# Designing a nanobody against a Nitrososphaera response regulator

The target is a Nitrososphaera response regulator with CheY-like receiver, AAA-type ATPase and DNA-binding domains, possibly represented here by one domain.

Target: MRILVAEDESNILLMYKIFLEGEGHDVITSRDGIECVEQYELWNQKNLPFDVVMMDYRMPKMDGRDAAKRILAIHPGQTIVMITAYSKELEGLFSGIEEIQVLQKPFELDSLLELLKSVYERKRSQPTSSLT

Starting nanobody, numbered sequentially: QVQLQESGGGLVQAGGSLRLSCAASEHFSSNSTVGWFRQAPGKEREFVAAIRLSGGSTYYADSVKGRFTISRDNAKRTQYLQMSSLKPEDTAVYYCAAGGFGVSVRSESNYLYWGQGTQVTVSS

Predicted structure:
């Protein structure tokens, strides 16, 4: 899958990139919420959209909540994985939005793999709503 | 590869109790959610209850709140639905579900894995 990863801590971002590329994914990285939205727009304009946007909830310049809202305004069907210590608050903010997935900190990388597998299987079993 | 097996369904009189069990063939991430749905004849499948494996947060449909209790034994890979004060309206096939990572825990589409169902019949 094509994955956009937003994480402000450079060692953590590198770990995600290496891990996900090792699992066969194509990874684009960003270091804050503004860069995340900019990368999303850039690659979407190139007709190379992301299967998944993975972001930390707390980031400098623009947090994951606001970044997710902007991305969903561009593409309402975008799968977003939100990484947070406070998953209950996201459940209130994004109630009824099926595209928002959650990884609550702390988590093992096996949880990330299981989540990505569930996203892949759901996409494979669903007919696309767009026939363009 | 993941298989879910429900058990504990049956016939019970109104006001009675039943305990449903669902055993999984594999462990799930502590970050995932497991749950129960039900389908009455001629109706769409509806949410009943869910529990997040990490932290134990629970969710209930309004129609069962205060009467049903979801719980999890992670060592046995088993979730339970304790049903009390049963009503004829609770008559349905009950399905366990697992592999959910979405914030919308009440949605069927949140869950990747499903059991085959167990019948619960509540007589008046």
């Amino acid at each position: 899958m094509r994955i956009l990863v937003a994480e402000d801590e450079s060692n953590i971002l590198l770990m995600y990139k290496i891990f996900l590329e090792g699992e066969g994914h194509d990874v684009i990285t960003s270091r804050d919420g503004i860069e995340c939205v900019e990368q999303y727009e850039l690659w979407n304009q190139k007709n190379l959209p992301f299967d998944v946007v993975m972001m930390d909830y707390r980031m400098p310049k623009m947090d994951g909540r606001d970044a997710a809202k902007r991305i969903l305004a561009i593409h309402p069907g975008q799968t977003i994985v939100m990484i947070t210590a406070y998953s209950k608050e996201l459940e209130g903010l994004f109630s009824g939005i099926e595209e928002i997935q959650v990884l609550q900190k702390p988590f093992e990388l096996d949880s990330l793999l299981e989540l990505l597998k569930s996203v892949y299987e759901r996409k494979r079993s669903q007919p696309t709503s767009s026939l363009t | 590869q993941v298989q879910l097996q429900e058990s504990g369904g049956g016939l019970v009189q109104a006001g009675g109790s039943l305990r449903l069990s669902c055993a999984a063939s594999e462990h799930f991430s502590s970050n995932s959610t497991v749950g129960w749905f039900r389908q009455a004849p001629g109706k769409e499948r509806e949410f009943v209850a869910a529990i997040r494996l990490s932290g134990g947060s629970t969710y209930y449909a309004d129609s069962v709140k205060g009467r049903f209790t979801i719980s999890r034994d992670n060592a046995k890979r088993t979730q339970y639905l304790q049903m009390s004060s049963l009503k004829p309206e609770d008559t349905a096939v009950y399905y366990c579900a697992a592999g959910g990572f979405g914030v919308s825990v009440r949605s069927e589409s949140n869950y990747l894995y499903w059991g085959q169902g167990t019948q619960v019949t509540v007589s008046s």

All structures and outcomes here are computed predictions, untested by experiment.

## CDR2 and the CDR3 flank

Q: The first round needs to match the template, the best design so far. Does Ser54Gln + Ser109Lys clear that bar?

A: Yes, it is predicted to surpass it. Ser54 had no steady contact, whereas the longer Gln54 packs against target Gln104 and hydrogen-bonds to the backbone there and at Pro106. Lys109 gives up serine's hydrogen bonds to target Glu98 and Arg122, merely grazing them. Both swaps enter the template, their contributions unseparated.

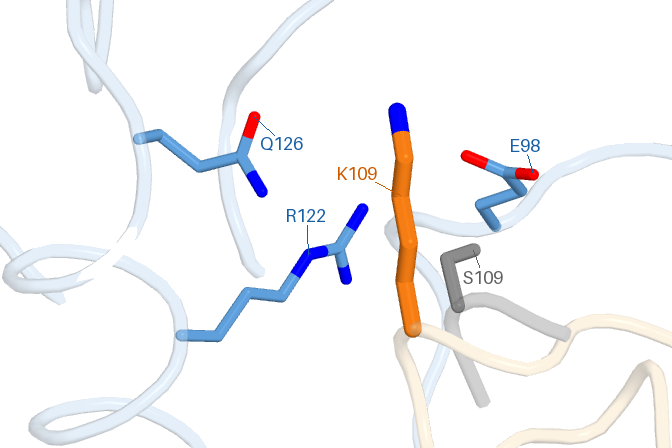
Ser109Lys beside target Glu98, Arg122 and Gln126, with the old side chain gray, the new orange and target residues blue. The close-ups each come from a single predicted structure, whose polar contacts are dashed; some don't hold up in repeat predictions, and the text doesn't count them.

Q: Might Lys109Ala be expected to bind more poorly?

A: Yes, poorer binding is expected. Both residues only brush the target, but binder Gly102, Asn110 and Tyr113 each lose a contact. Lysine may help position CDR3, perhaps through attraction to target Glu98. It stays.

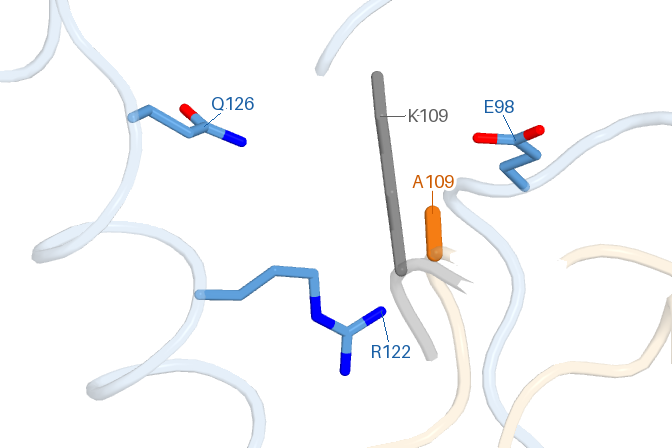
Lys109Ala beside target Glu98, Arg122 and Gln126.

Q: Is Gln54Ser + Gly99Leu + Lys109Ser harmful or helpful?

A: Harmful, the prediction suggests. Leu99 gains packing against target Glu114 and Ser109 recovers its hydrogen bonds, but Ser54 loses the hold on target Gln104 and Pro106. That loss may outweigh the gains. None is kept.

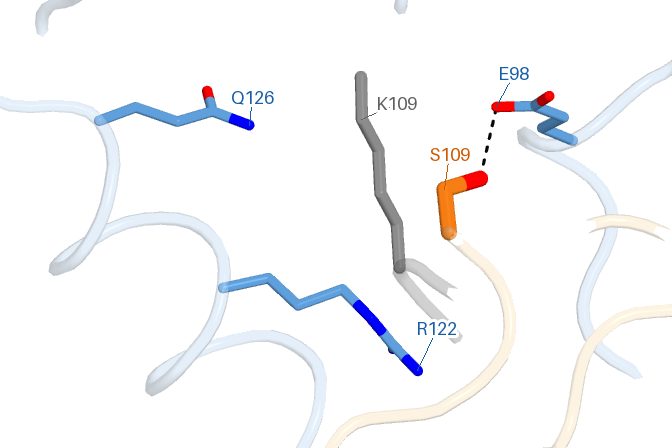
Lys109Ser beside target Glu98, Arg122 and Gln126.

## Around target Glu91

Q: Does Tyr59Asn make a better binder than the template?

A: No, it is predicted to be far poorer. Binder Tyr59 packed against target Glu91 and hydrogen-bonded to it. With the shorter asparagine, no reliable binding arrangement emerges, so this template may depend on the ring's support. It stands unchanged.

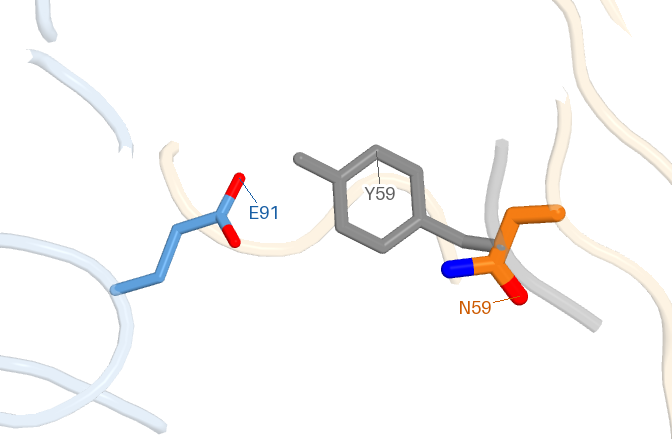
Tyr59Asn beside target Glu91.

Q: Would Tyr59Asn + Val103Phe + Ser104Tyr strengthen the grip?

A: Yes, stronger binding is predicted. Phe103 keeps valine's backbone pairing with target Ile100 and its packing on a largely hydrophobic patch including Leu90, Phe94 and Val102, while also reaching Met82, Tyr86 and Gln101. Tyr104 trades serine's hydrogen bond to the target's Ser95 backbone for packing along Ser95 to Glu98. Asn59 hydrogen-bonds to target Glu91.

The two new rings plausibly compensate for the one removed, so a swap that hurts alone can belong to a favorable combination. All three join the template.

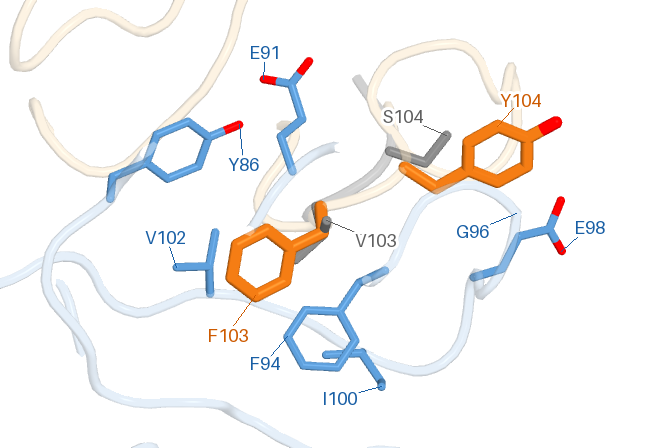
Val103Phe + Ser104Tyr among target Tyr86, Glu91, Phe94, Gly96, Glu98, Ile100 and Val102.

## The target's strand, helix and neighboring loop

Q: Can Asn31Val + Phe101Lys at least equal the template?

A: No, it is predicted to fall far short, with no trustworthy placement. Valine cannot make Asn31's side-chain hydrogen bond to the target's Gln104 backbone. Lysine brings a charge where Phe101 lay against target Glu114, Leu115 and Ser118. Either could be responsible, and both are dropped.

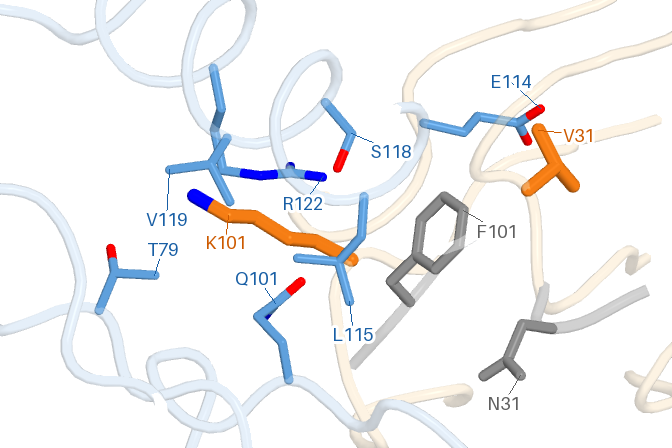
Asn31Val + Phe101Lys laid onto the template's pose, near target Gln101, Glu114, Leu115, Ser118 and Arg122.

Q: Should poorer binding be expected from Tyr104Glu + Asn110Asp + Leu112Ile?

A: Yes, much poorer binding is predicted, and the complex is uncertain. Binder Tyr104 packed beside target Glu98, which may repel new acids. Asn110's backbone bonded to target Arg122, and Leu112 rested on target Ser118 and Glu121. The effects cannot be separated, and the template stands.

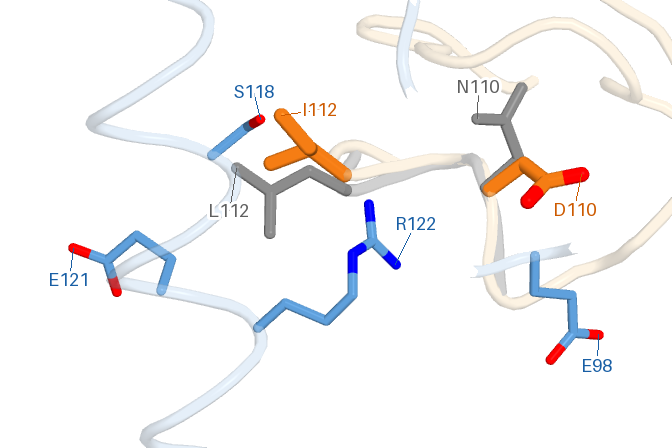
Asn110Asp + Leu112Ile laid onto the template's pose, near target Glu98, Ser118, Glu121 and Arg122.

Q: Does Tyr104Asn help or harm?

A: It is predicted to harm greatly. Binder Asn104 gains a hydrogen bond to the target's Ser95 backbone, but its packing shrinks from four loop residues to Ser95 alone. Binder Ser57 and Ser107 also lose packing. In this template, broad coverage seems worth more than that bond, so tyrosine stays.

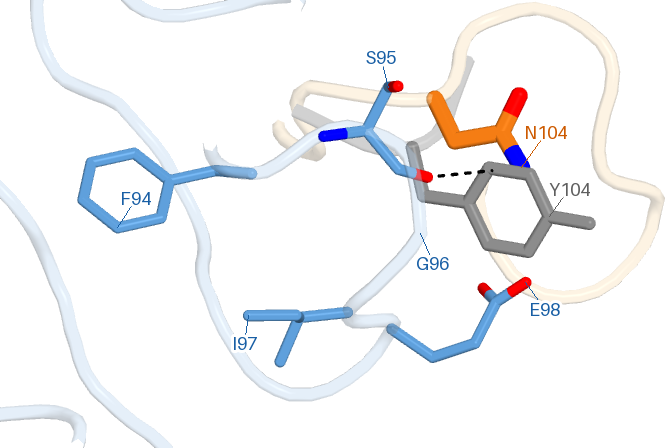
Tyr104Asn beside target Phe94, Ser95, Gly96, Ile97 and Glu98.

## The patch at target Phe94

Q: Is the Phe103Tyr + Tyr104His + Val105His version a better binder?

A: No, it is modelled as far poorer. Tyr103 hydrogen-bonds to target Gln104 but loses contact with Met82 and Phe94, along with the Ile100 backbone pairing. His104 adds hydrogen bonds to the target's backbone, and His105, like valine, makes only glancing contact. The new polar bonds apparently cannot replace the lost anchoring. None is kept.

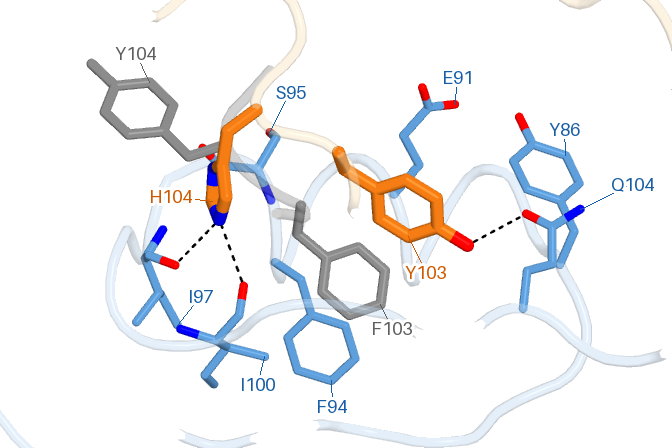
Phe103Tyr + Tyr104His among target Tyr86, Glu91, Phe94, Ser95, Ile97, Ile100 and Gln104.

Q: Would Phe103Tyr + Tyr111Arg tighten the hold?

A: No, the predicted hold is far weaker, with no dependable placement. Tyr103's hydroxyl may suit the hydrophobic patch poorly. Binder Tyr111 only grazed target Arg122, but arginine there could bring like charges together. Both are discarded.

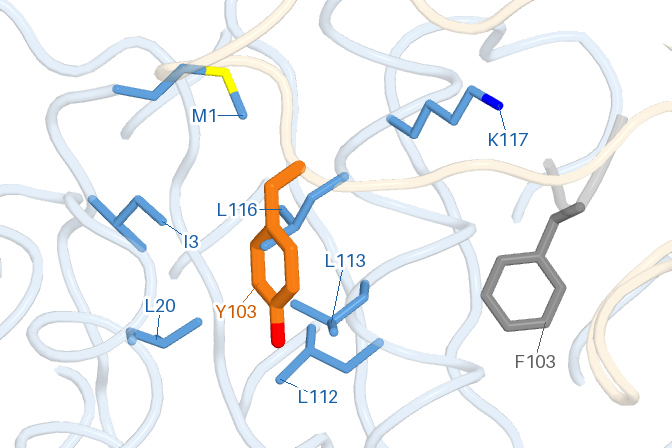
Phe103Tyr laid onto the template's pose, with target Met1, Ile3, Leu20, Leu112, Leu113, Leu116 and Lys117 drawn.

Q: Does Phe103Tyr + Lys109Leu + Tyr111Leu reach the template's level?

A: No, it is predicted to miss by far, again without a credible complex. Leucine cannot form the salt bridge that Lys109 makes with target Glu98 in this template, while binder Tyr111 had little contact to lose. Phe103Tyr is a recurring suspect, though never tested alone. The template stands.

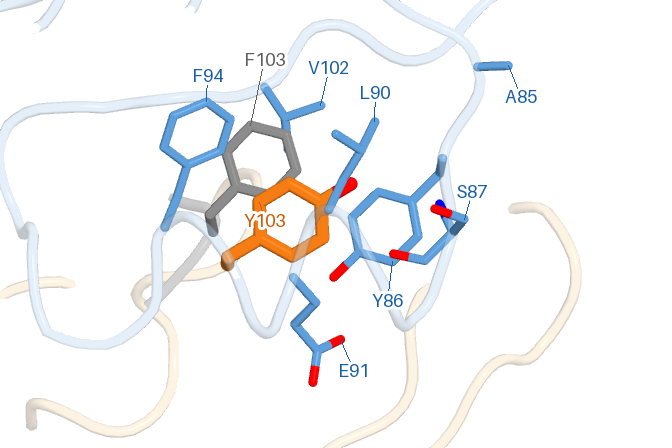
Phe103Tyr laid onto the template's pose, near target Tyr86, Leu90, Glu91, Phe94 and Val102.

## CDR1, CDR2 and the CDR3 center

Q: Might Phe28Arg + Arg52Tyr + Gly102Met bind more poorly?

A: Yes, far poorer binding is expected, with no convincing arrangement. Binder Phe28 only skimmed target Glu114, but Arg52 packed against target Tyr86 and hydrogen-bonded to Gln104. Gly102 lies between two residues paired with the target's strand, where methionine may not fit. Blame is unresolved, and none is kept.

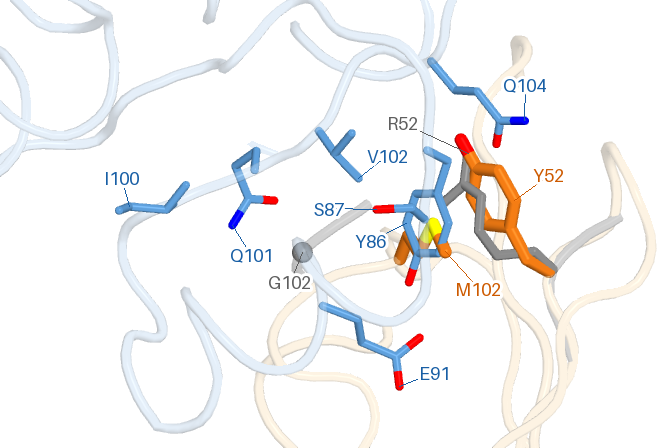
Arg52Tyr + Gly102Met laid onto the template's pose, near target Tyr86, Glu91, Ile100, Val102 and Gln104.

Q: Is Arg52Leu helpful or harmful?

A: Very harmful, by prediction, leaving the binder's position uncertain. Leucine lacks arginine's reach, charge and hydrogen-bond donors, which probably suit the site at target Tyr86 and Gln104. Arginine stays.

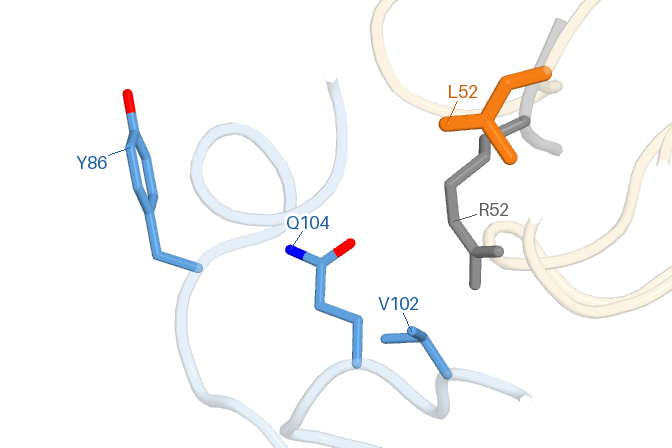
Arg52Leu beside target Tyr86, Val102 and Gln104.

Q: Does Ser30Asn give a better binder than the template?

A: Yes, it is predicted to be better and becomes the template. Neither residue touches the target steadily. Binder Val105 gains packing on target Glu91, while binder Arg52 and Leu112 each lose some. The contacts do not explain the improvement.

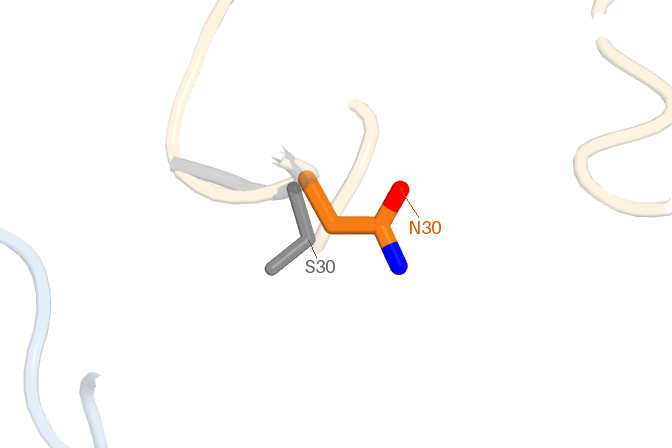
Ser30Asn, with no target residue close enough to draw.

Q: Would Asn59Tyr + Tyr104Pro strengthen the grip?

A: No, it is predicted to weaken greatly, with no reliable complex. Tyrosine at binder position 59 bonded to target Glu91 in earlier templates, as Asn59 does now. Proline is the likelier problem, since it removes the aromatic ring covering target Ser95 to Glu98 and constrains CDR3's backbone. Neither swap is kept.

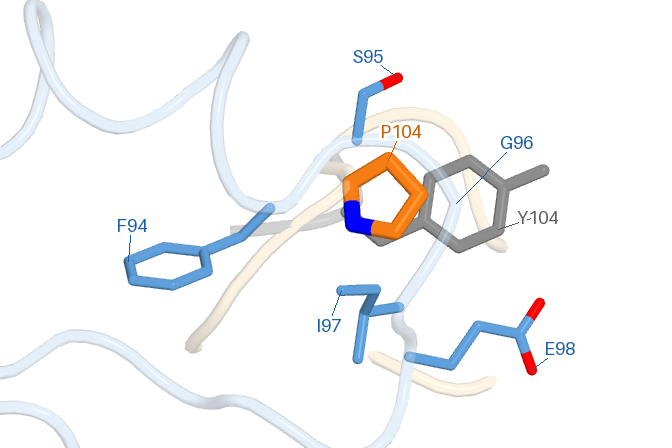
Tyr104Pro beside target Phe94, Ser95, Gly96, Ile97 and Glu98.

## What this target wants

The best design carries Ser30Asn + Ser54Gln + Tyr59Asn + Val103Phe + Ser104Tyr + Ser109Lys. It is predicted to bind far better than the start, with a confidently modelled interface.

Final nanobody: QVQLQESGGGLVQAGGSLRLSCAASEHFSNNSTVGWFRQAPGKEREFVAAIRLQGGSTNYADSVKGRFTISRDNAKRTQYLQMSSLKPEDTAVYYCAAGGFGFYVRSEKNYLYWGQGTQVTVSS

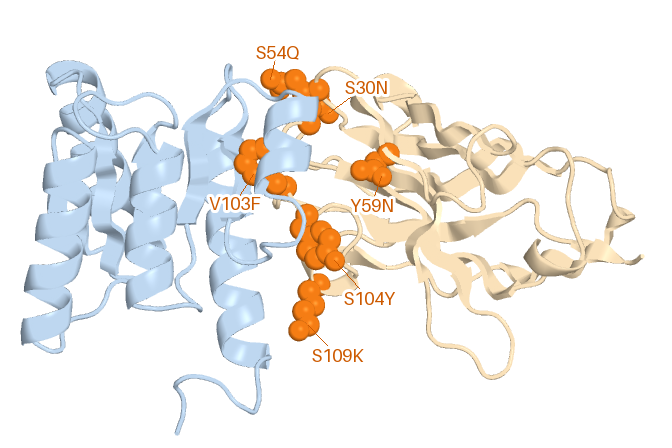
The final complex, with the target pale blue, the binder pale orange and side chains that differ from the start as orange spheres.

The predictions favor an aromatic CDR3 center: Phe101 against the target's helix at Leu115, Phe103 on the Leu90 and Phe94 patch, and Tyr104 across the Ser95 to Glu98 loop. The two phenylalanines also pair their backbones with target Val102 and Ile100.

Around this center, they favor polar binder side chains: Asn31, Arg52 and Gln54 near target Gln104, Lys109 opposite target Glu98, and Asn59 at target Glu91, provided it comes with Phe103 and Tyr104. Binder Asn30 is favored for unclear reasons.

They disfavor leucine at binder position 52, alanine at 109 and trading Tyr104's coverage for a small polar group. On evidence from combined swaps only, they also caution against tyrosine at 103, lysine at 101, and glutamate or proline at 104.